# Shaping a minibinder against a Mucilaginibacter glycosyltransferase

Near the end of this target's chain, a methionine sits on a helix between two leucines, offering a flexible, oily side chain to any partner. The target is a glycosyltransferase from Mucilaginibacter, or possibly one domain of it, and the binder is a 63-residue miniprotein.

Target: MLRVNLVARIAGDKNSFPDLVKLAHQLKQQGVTDFLVTFIGAIEDQGIYQNIITIAEQLDVSHHIAFTGKSIPMAELSDELKSGYFLNFTVGSFMGYSSIDSINLGFKTIFCNCDAYLTGEQYDYINVCRNLDEVANLLLLINKDAGTVDKQIMTNNQLMKQSFLLTAAEASQLKNLMLPNG

Starting binder: MTKEEIKQFRQDAIEELEEMASGLPPNDGKRIILDHLIDLLKNNPDIDIDELEKKINQIFGIQ

Backbone model:
Amino acid sequence: MLRVNLVARIAGDKNSFPDLVKLAHQLKQQGVTDFLVTFIGAIEDQGIYQNIITIAEQLDVSHHIAFTGKSIPMAELSDELKSGYFLNFTVGSFMGYSSIDSINLGFKTIFCNCDAYLTGEQYDYINVCRNLDEVANLLLLINKDAGTVDKQIMTNNQLMKQSFLLTAAEASQLKNLMLPNG
Amino acid sequence: MTKEEIKQFRQDAIEELEEMASGLPPNDGKRIILDHLIDLLKNNPDIDIDELEKKINQIFGIQ
């Protein structure tokens, strides 16, 4: 089963949720039959939640959409969810904390629409997608040959982890700032 | 250090961390780390130093 996970609260300033349902529709239209898109987070806006459900029904992808309905720390997710692909889909300049967590925990992470923060040649990786069409194309490649694509994603995530992490000198400087005598 | 000296040290750290964070874009990876360090200090004013260090290491991904 192809598992795509989004860690986010279902809340009022998150206009990306209908587009993720359209991603499920695009996968179905491309012949992917065994997949699940899971929203991992608390449902804080019932109107947005209901809109997701309505769009999923209209596109006949309700059986490809799941909700945890509550916030779950990434380290406490089930093994089935942990084995999936963690999609960080931003709207505009927002890149959430969850993308750093998924990389730090060694999860397969895909970035979408993060151009404000992931610019330049050092972020030209297969798992850094500009839009949901590129995410869909990557997921189709995964569906055909997960083993090869997974190796590229994990290699790229490790390189991106190095770009996000503080240098040893920066980490020492911050510790000295926060910890007296130490 | 007295309790008052520790409180002042931590308040000075918060102010310096906030200044560093303000120089970075809102979703910069290092700013996200700085914001977590700021929240750690603000939400745990009486945390003991050994526990504080453990939480700092967790934020840095040293686990």

All structures and outcomes here are computed predictions, not experimental measurements. Each mutant is made from the running best and compared with it.

## 1. His36 to Arg

The starting binder has no reliable placement on the target, so its His36, in helix 2, has no clear partners. What does arginine do here?

Prediction: The mutant is expected to be a stronger binder and becomes the running best. Arg36 rests against the target's Tyr97 and forms a salt bridge with Asp101. Its long, positively charged side chain probably helps fix the binder's orientation.

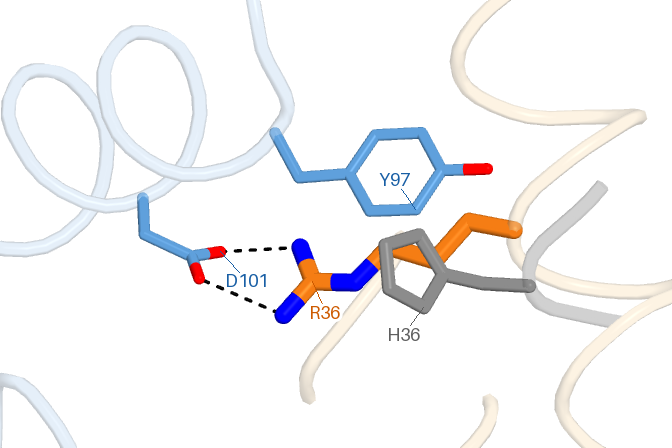
His36 to Arg beside the target's Tyr97 and Asp101, with the old side chain gray, the new one orange and target residues blue. Dashes in these pictures mark polar contacts in a single prediction; a bond that most other predictions lack is treated as absent in the text.

## 2. Phe9 to Tyr, Leu17 to Gly, Glu53 to Trp

In binder helix 1, Phe9 covers the target's Leu177 through Pro180, and Leu17 meets Leu177 and Met178. Glu53, in helix 3, touches Leu179 and pairs with Lys175. What if all three change?

Prediction: The mutant ranks far worse and no longer docks convincingly. Glycine removes a hydrophobic side chain and tryptophan removes a charge, but the blame cannot be divided.

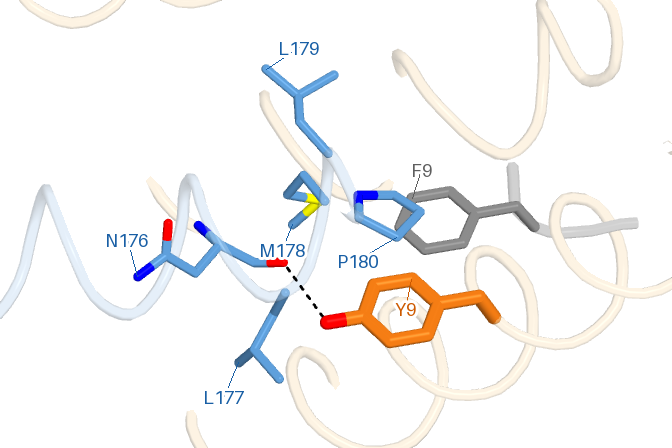
Phe9 to Tyr, with target residues Asn176 through Pro180.

## 3. Asn27 to Asp, Ile33 to Val, Leu52 to Pro

The binder's loop residue Asn27 hydrogen-bonds to the target's Tyr117. Ile33 in helix 2 touches Leu166, and Leu52 in helix 3 touches Leu179. How does this trio of edits fare?

Prediction: The effect is computed to be strongly unfavorable, leaving no dependable placement. Proline within a helix is a natural suspect, since it breaks backbone hydrogen bonding, though it is not tested alone.

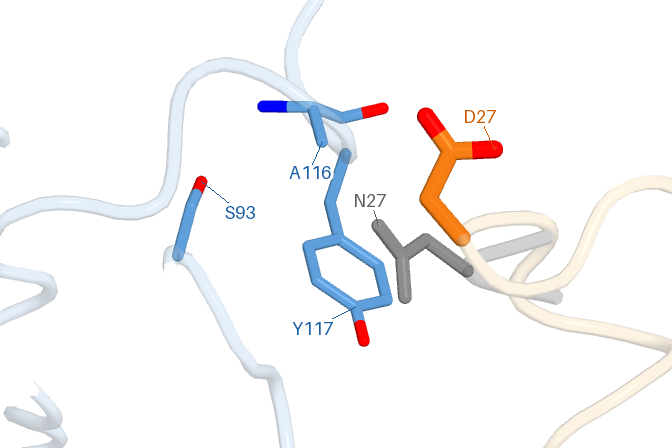
Asn27 to Asp, laid onto the earlier design's pose, near the target's Ser93, Ala116 and Tyr117.

## 4. Ile49 to Phe

Ile49, in binder helix 3, leans on the target's Pro180. Does an aromatic ring make a difference?

Prediction: The ranking hardly moves, and isoleucine stays. Phe49 reaches Leu179 as well as Pro180, and the binder's Ala13 picks up Met178, but the extra contact brings no evident benefit.

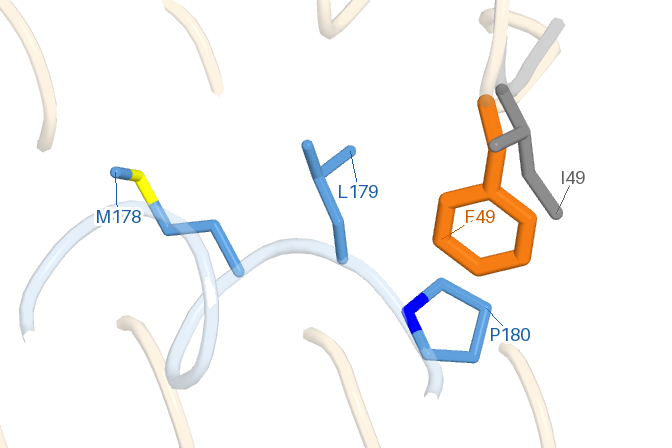
Ile49 to Phe near the target's Met178, Leu179 and Pro180, with the old binder laid onto the new pose.

## 5. Ile56 to Phe

Farther along helix 3, Ile56 sits against the target's Lys175, Met178 and Leu179. How does a ring fare here?

Prediction: The predicted effect is neutral, so the edit is dropped. Phe56 trades Leu179 for Leu174, while the binder's Phe60 loses Leu174 and Lys175. Despite small gains elsewhere, the ring seems mostly to redistribute the packing.

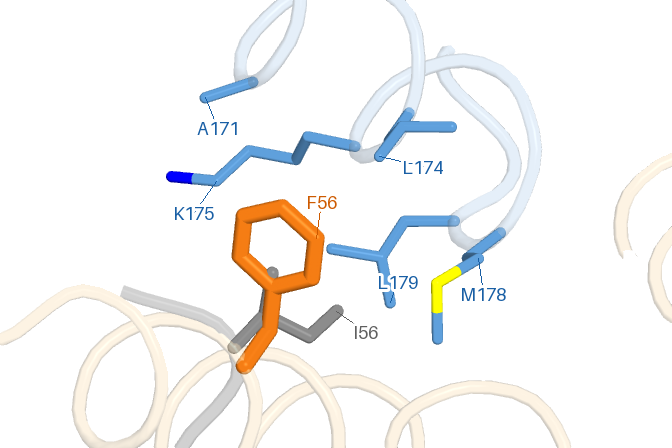
Ile56 to Phe among the target's Leu174, Lys175, Met178 and Leu179.

## 6. Glu53 to Leu, Phe60 to Leu

The binder's Glu53 forms a salt bridge with the target's Lys175, and Phe60 in helix 3 spans Leu166, Ala171, Leu174 and Lys175. What do two leucines do?

Prediction: The mutant ranks about level and is not kept. Leu53 only grazes the target, and Leu60 retains Ala171 and Lys175. New contacts from helix 2 to the target's Ile100, Phe164 and Leu165 may offset the losses.

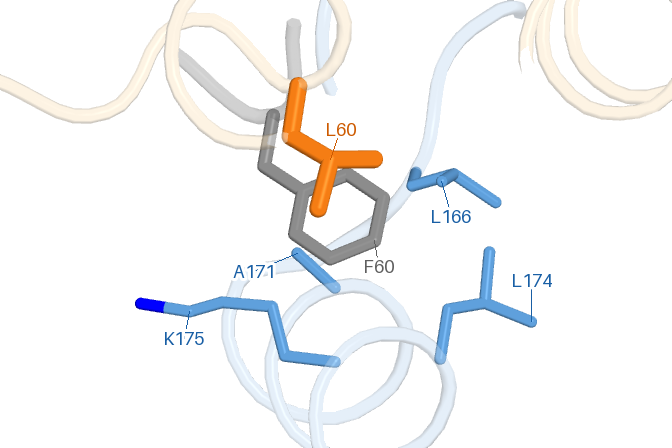
Phe60 to Leu beside the target's Leu166, Ala171, Leu174 and Lys175.

## 7. Ile49 to Val

The binder's Ile49 still rests on the target's Pro180. What happens with one carbon fewer?

Prediction: The predicted effect is positive, and Val49 joins the running best. Valine merely brushes Leu179 and Pro180, so the contacts do not explain the gain.

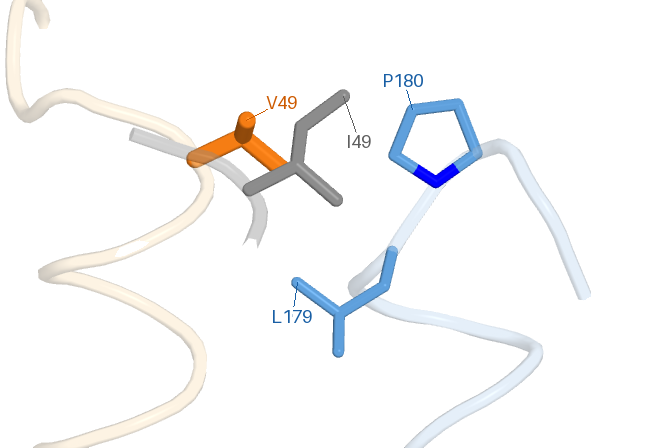
Ile49 to Val next to the target's Leu179 and Pro180.

## 8. Phe9 to His

The binder's Phe9 lies across the target's Leu177, Met178, Leu179 and Pro180. What does a smaller, polar ring do?

Prediction: This mutant is expected to be a weaker binder and is set aside. His9 keeps only Leu179 and Pro180, and the binder's Ala13 loses Leu177, although Glu53 gains contact with Lys175. Thinner cover of the oily patch may matter in this background.

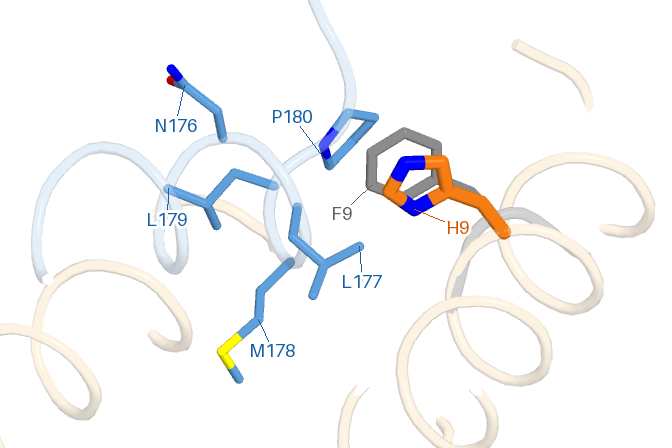
Phe9 to His, with target residues Asn176 through Pro180.

## 9. Lys30 to Asn

Lys30, in binder helix 2, lies against the target's Leu166 and forms a salt bridge with Glu170. How does a short, neutral amide compare?

Prediction: It ranks far worse, and the binder's placement becomes uncertain. Asparagine lacks both lysine's reach and its charge, so this single edit suggests that the pairing with Glu170 is an anchor.

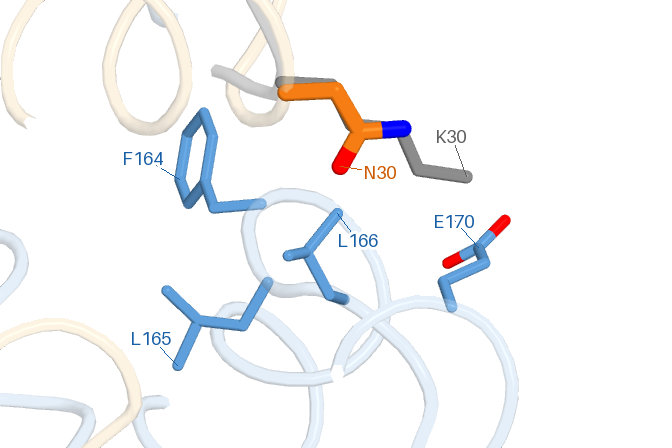
Lys30 to Asn near the target's Phe164, Leu165, Leu166 and Glu170.

## 10. Gly29 to His

Next door in helix 2, Gly29 scarcely meets the target's Ser163 and Phe164. What does adding a side chain do?

Prediction: The edit is computed to be unfavorable, and glycine remains. His29 contacts Phe164 and hydrogen-bonds to the Ser163 backbone, but the binder's Ile32 loses Tyr117. Accommodating this particular ring may shift the helix.

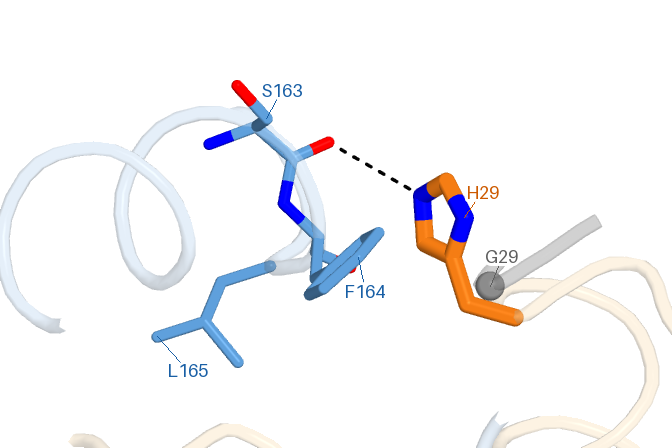
Gly29 to His beside the target's Ser163, Phe164 and Leu165.

## 11. Lys30 to Arg, Ile56 to Val

The binder's Lys30 pairs with the target's Glu170, while Ile56 touches Lys175, Met178 and Leu179. How do two conservative swaps fare?

Prediction: The predicted effect is negative. Arg30 keeps Leu166 but makes no salt bridge, and Val56 holds only Met178. Either loss could be responsible, and a retained charge evidently does not guarantee a retained pairing.

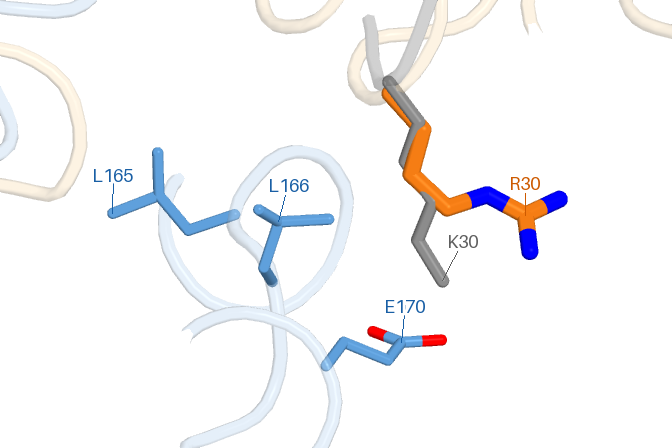
Lys30 to Arg near the target's Leu165, Leu166 and Glu170.

## 12. Leu37 to Ser, Ile47 to Met, Gln58 to Met

Leu37 in binder helix 2 contacts the target's Leu174 and Met178. Ile47, in a loop, has no consistent target partner, and Gln58 in helix 3 just skims Asp101. What do these edits do together?

Prediction: The mutant ranks better, and all three carry forward. Ser37 keeps Met178, Met47 stays clear of the target, and Met58 lightly brushes Ala75, Asp101, Asn104 and Leu105. The binder's Phe60 now reaches Met178 and Ile33 reaches Ile100. The smaller serine may let the helices settle differently, but no edit can claim sole credit.

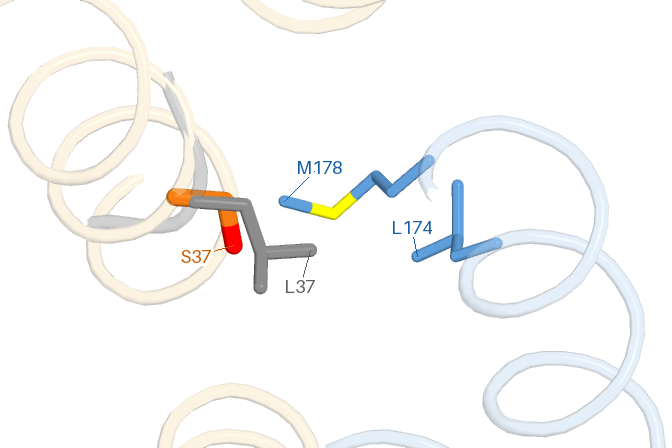
Leu37 to Ser beside the target's Leu174 and Met178.

## 13. Phe60 to Leu

The binder's Phe60 now touches the target's Leu166, Ala171, Leu174, Lys175 and Met178. What does leucine do on its own?

Prediction: Expected binding is essentially unchanged, and phenylalanine stays. Leu60 keeps the same partners, suggesting that this patch does not need an aromatic ring.

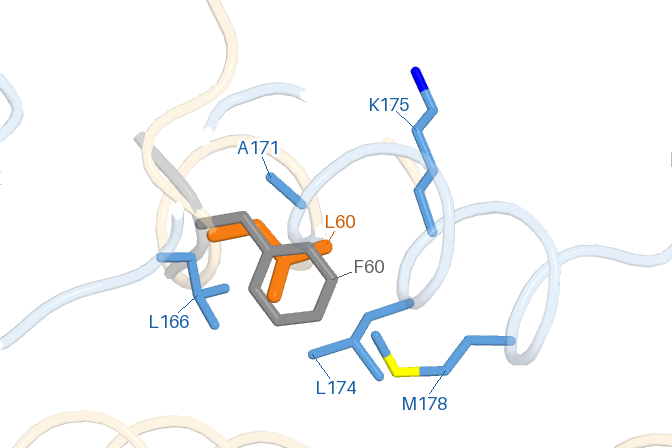
Phe60 to Leu among the target's Leu166, Ala171, Leu174, Lys175 and Met178.

## 14. Ile56 to Phe, Phe60 to Tyr

The binder's Ile56 and Phe60 sit one helical turn apart, both touching the target's Lys175 and Met178. What if both grow?

Prediction: The pair is computed to be highly unfavorable. Phe56 retains only Met178, and Tyr60 loses Ala171 and Lys175. Since Phe56 alone is neutral in an earlier background, the added hydroxyl or crowding between the rings may be the trouble.

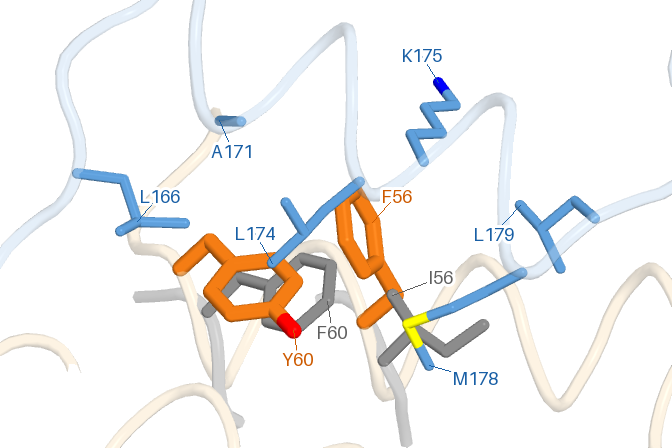
Phe60 to Tyr and Ile56 to Phe, with the target's Leu166, Ala171, Leu174, Lys175, Met178 and Leu179.

## 15. Asn27 to Gly, Gly29 to Pro

The binder's Asn27 rests on the target's Tyr117, while Gly29 makes only glancing contact with Ile100, Phe164 and Leu165. What comes of reworking this junction of loop and helix?

Prediction: The mutant is expected to be a much stronger binder and becomes the running best. Pro29 nestles against Phe94, Met95 and Phe164, while Gly27 hardly meets Tyr117. The binder's Lys30 gives up a backbone hydrogen bond to Phe164, and both it and Ile33 lose Leu165. Proline suits the start of a helix and is more compact and oily than histidine, while glycine may ease the turn. Their contributions cannot be separated.

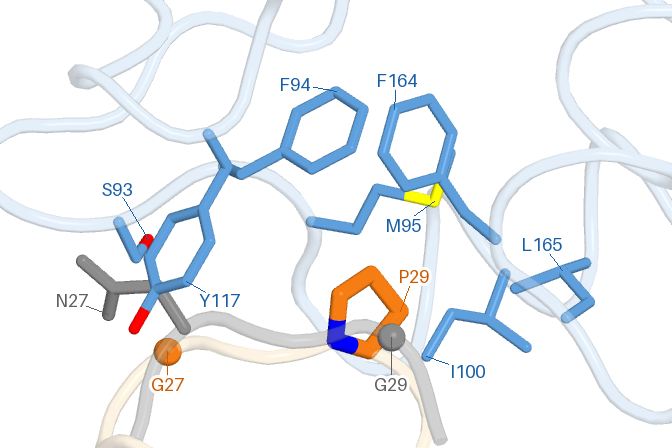
Gly29 to Pro and Asn27 to Gly, with the target's Phe94, Met95, Tyr117 and Phe164.

## 16. Lys7 to Arg, Asp12 to Asn, Phe60 to Leu

Lys7 and Asp12 in binder helix 1 make no lasting target contact, while Phe60 occupies its patch around the target's Leu174. Does this combination matter?

Prediction: The computed effect is negligible, and the running best stands. Arg7 and Asn12 remain off the interface, and Leu60 again preserves phenylalanine's contacts.

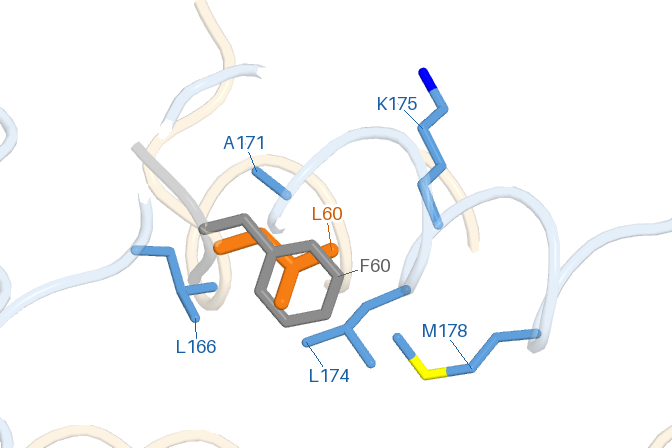
Phe60 to Leu with the target's Leu166, Ala171, Leu174, Lys175 and Met178.

## 17. Phe9 to His

The binder's Phe9 still covers the target's Leu177 through Pro180. How does histidine fare in the current background?

Prediction: This time it ranks about the same, and is not adopted. His9 again lets go of Leu177 and Met178. Firmer anchoring elsewhere may now cushion that loss.

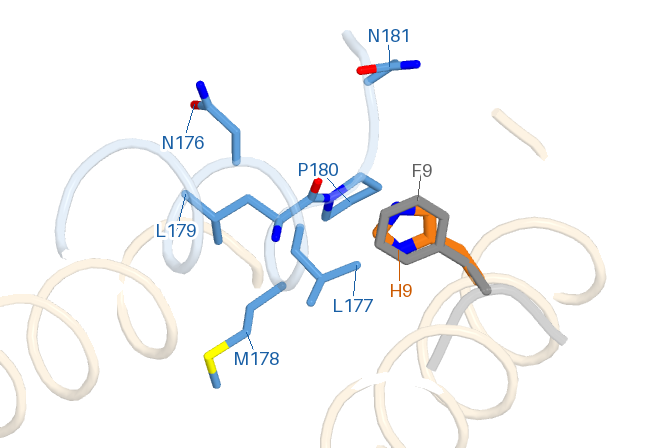
Phe9 to His, with target residues Asn176 through Asn181.

## 18. Phe60 to Met

The binder's Phe60 bridges the target's Leu166, Ala171, Leu174, Lys175 and Met178. What does a flexible hydrophobic chain do?

Prediction: The predicted effect is neutral. Met60 keeps Ala171, Leu174 and Met178, and the binder's Lys30 picks up Leu166. As with leucine, an oily side chain seems sufficient.

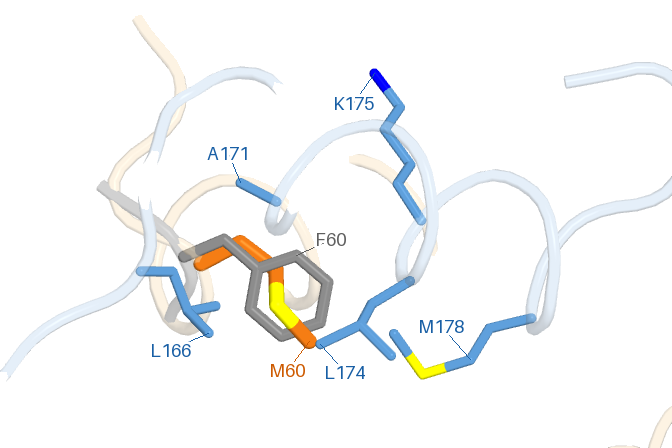
Phe60 to Met among the target's Leu166, Ala171, Leu174, Lys175 and Met178.

## What this target wants

The overall best is mutant 15, which ranks far better than the start and has a confidently predicted interface. It carries Gly27, Pro29, Arg36, Ser37, Met47, Val49 and Met58.

Final binder: MTKEEIKQFRQDAIEELEEMASGLPPGDPKRIILDRSIDLLKNNPDMDVDELEKKINMIFGIQ

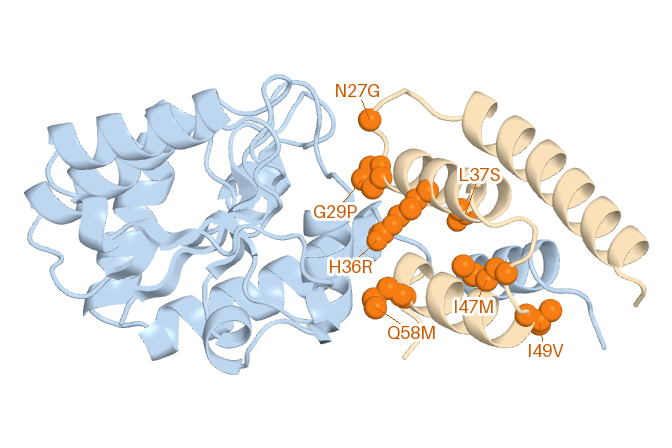
The final complex, with the target pale blue, the binder pale orange and side chains that differ from the start as orange spheres.

The predictions favor broad hydrophobic cover of the target's Leu174 and Leu177 through Pro180, supplied by the binder's Phe9, Leu17, Leu52, Ile56 and Phe60. Position 60 accepts phenylalanine, leucine or methionine, and position 49 does best with valine among the residues tried.

On binder helix 2, they favor Lys30 facing the target's Glu170 and Arg36 facing Tyr97 and Asp101, with Ile32 and Ile33 against Ile100. Pro29, accompanied by Gly27, suits the patch formed by the target's Phe94, Met95 and Phe164. The salt bridge from the binder's Glu53 to Lys175 appears more dispensable.

They disfavor asparagine at binder position 30, histidine at 29, and Phe56 combined with Tyr60, while histidine at 9 is neutral at best. Glycine or proline within the contacting helices, at 17 or 52, also deserves caution, though each appears only alongside other edits.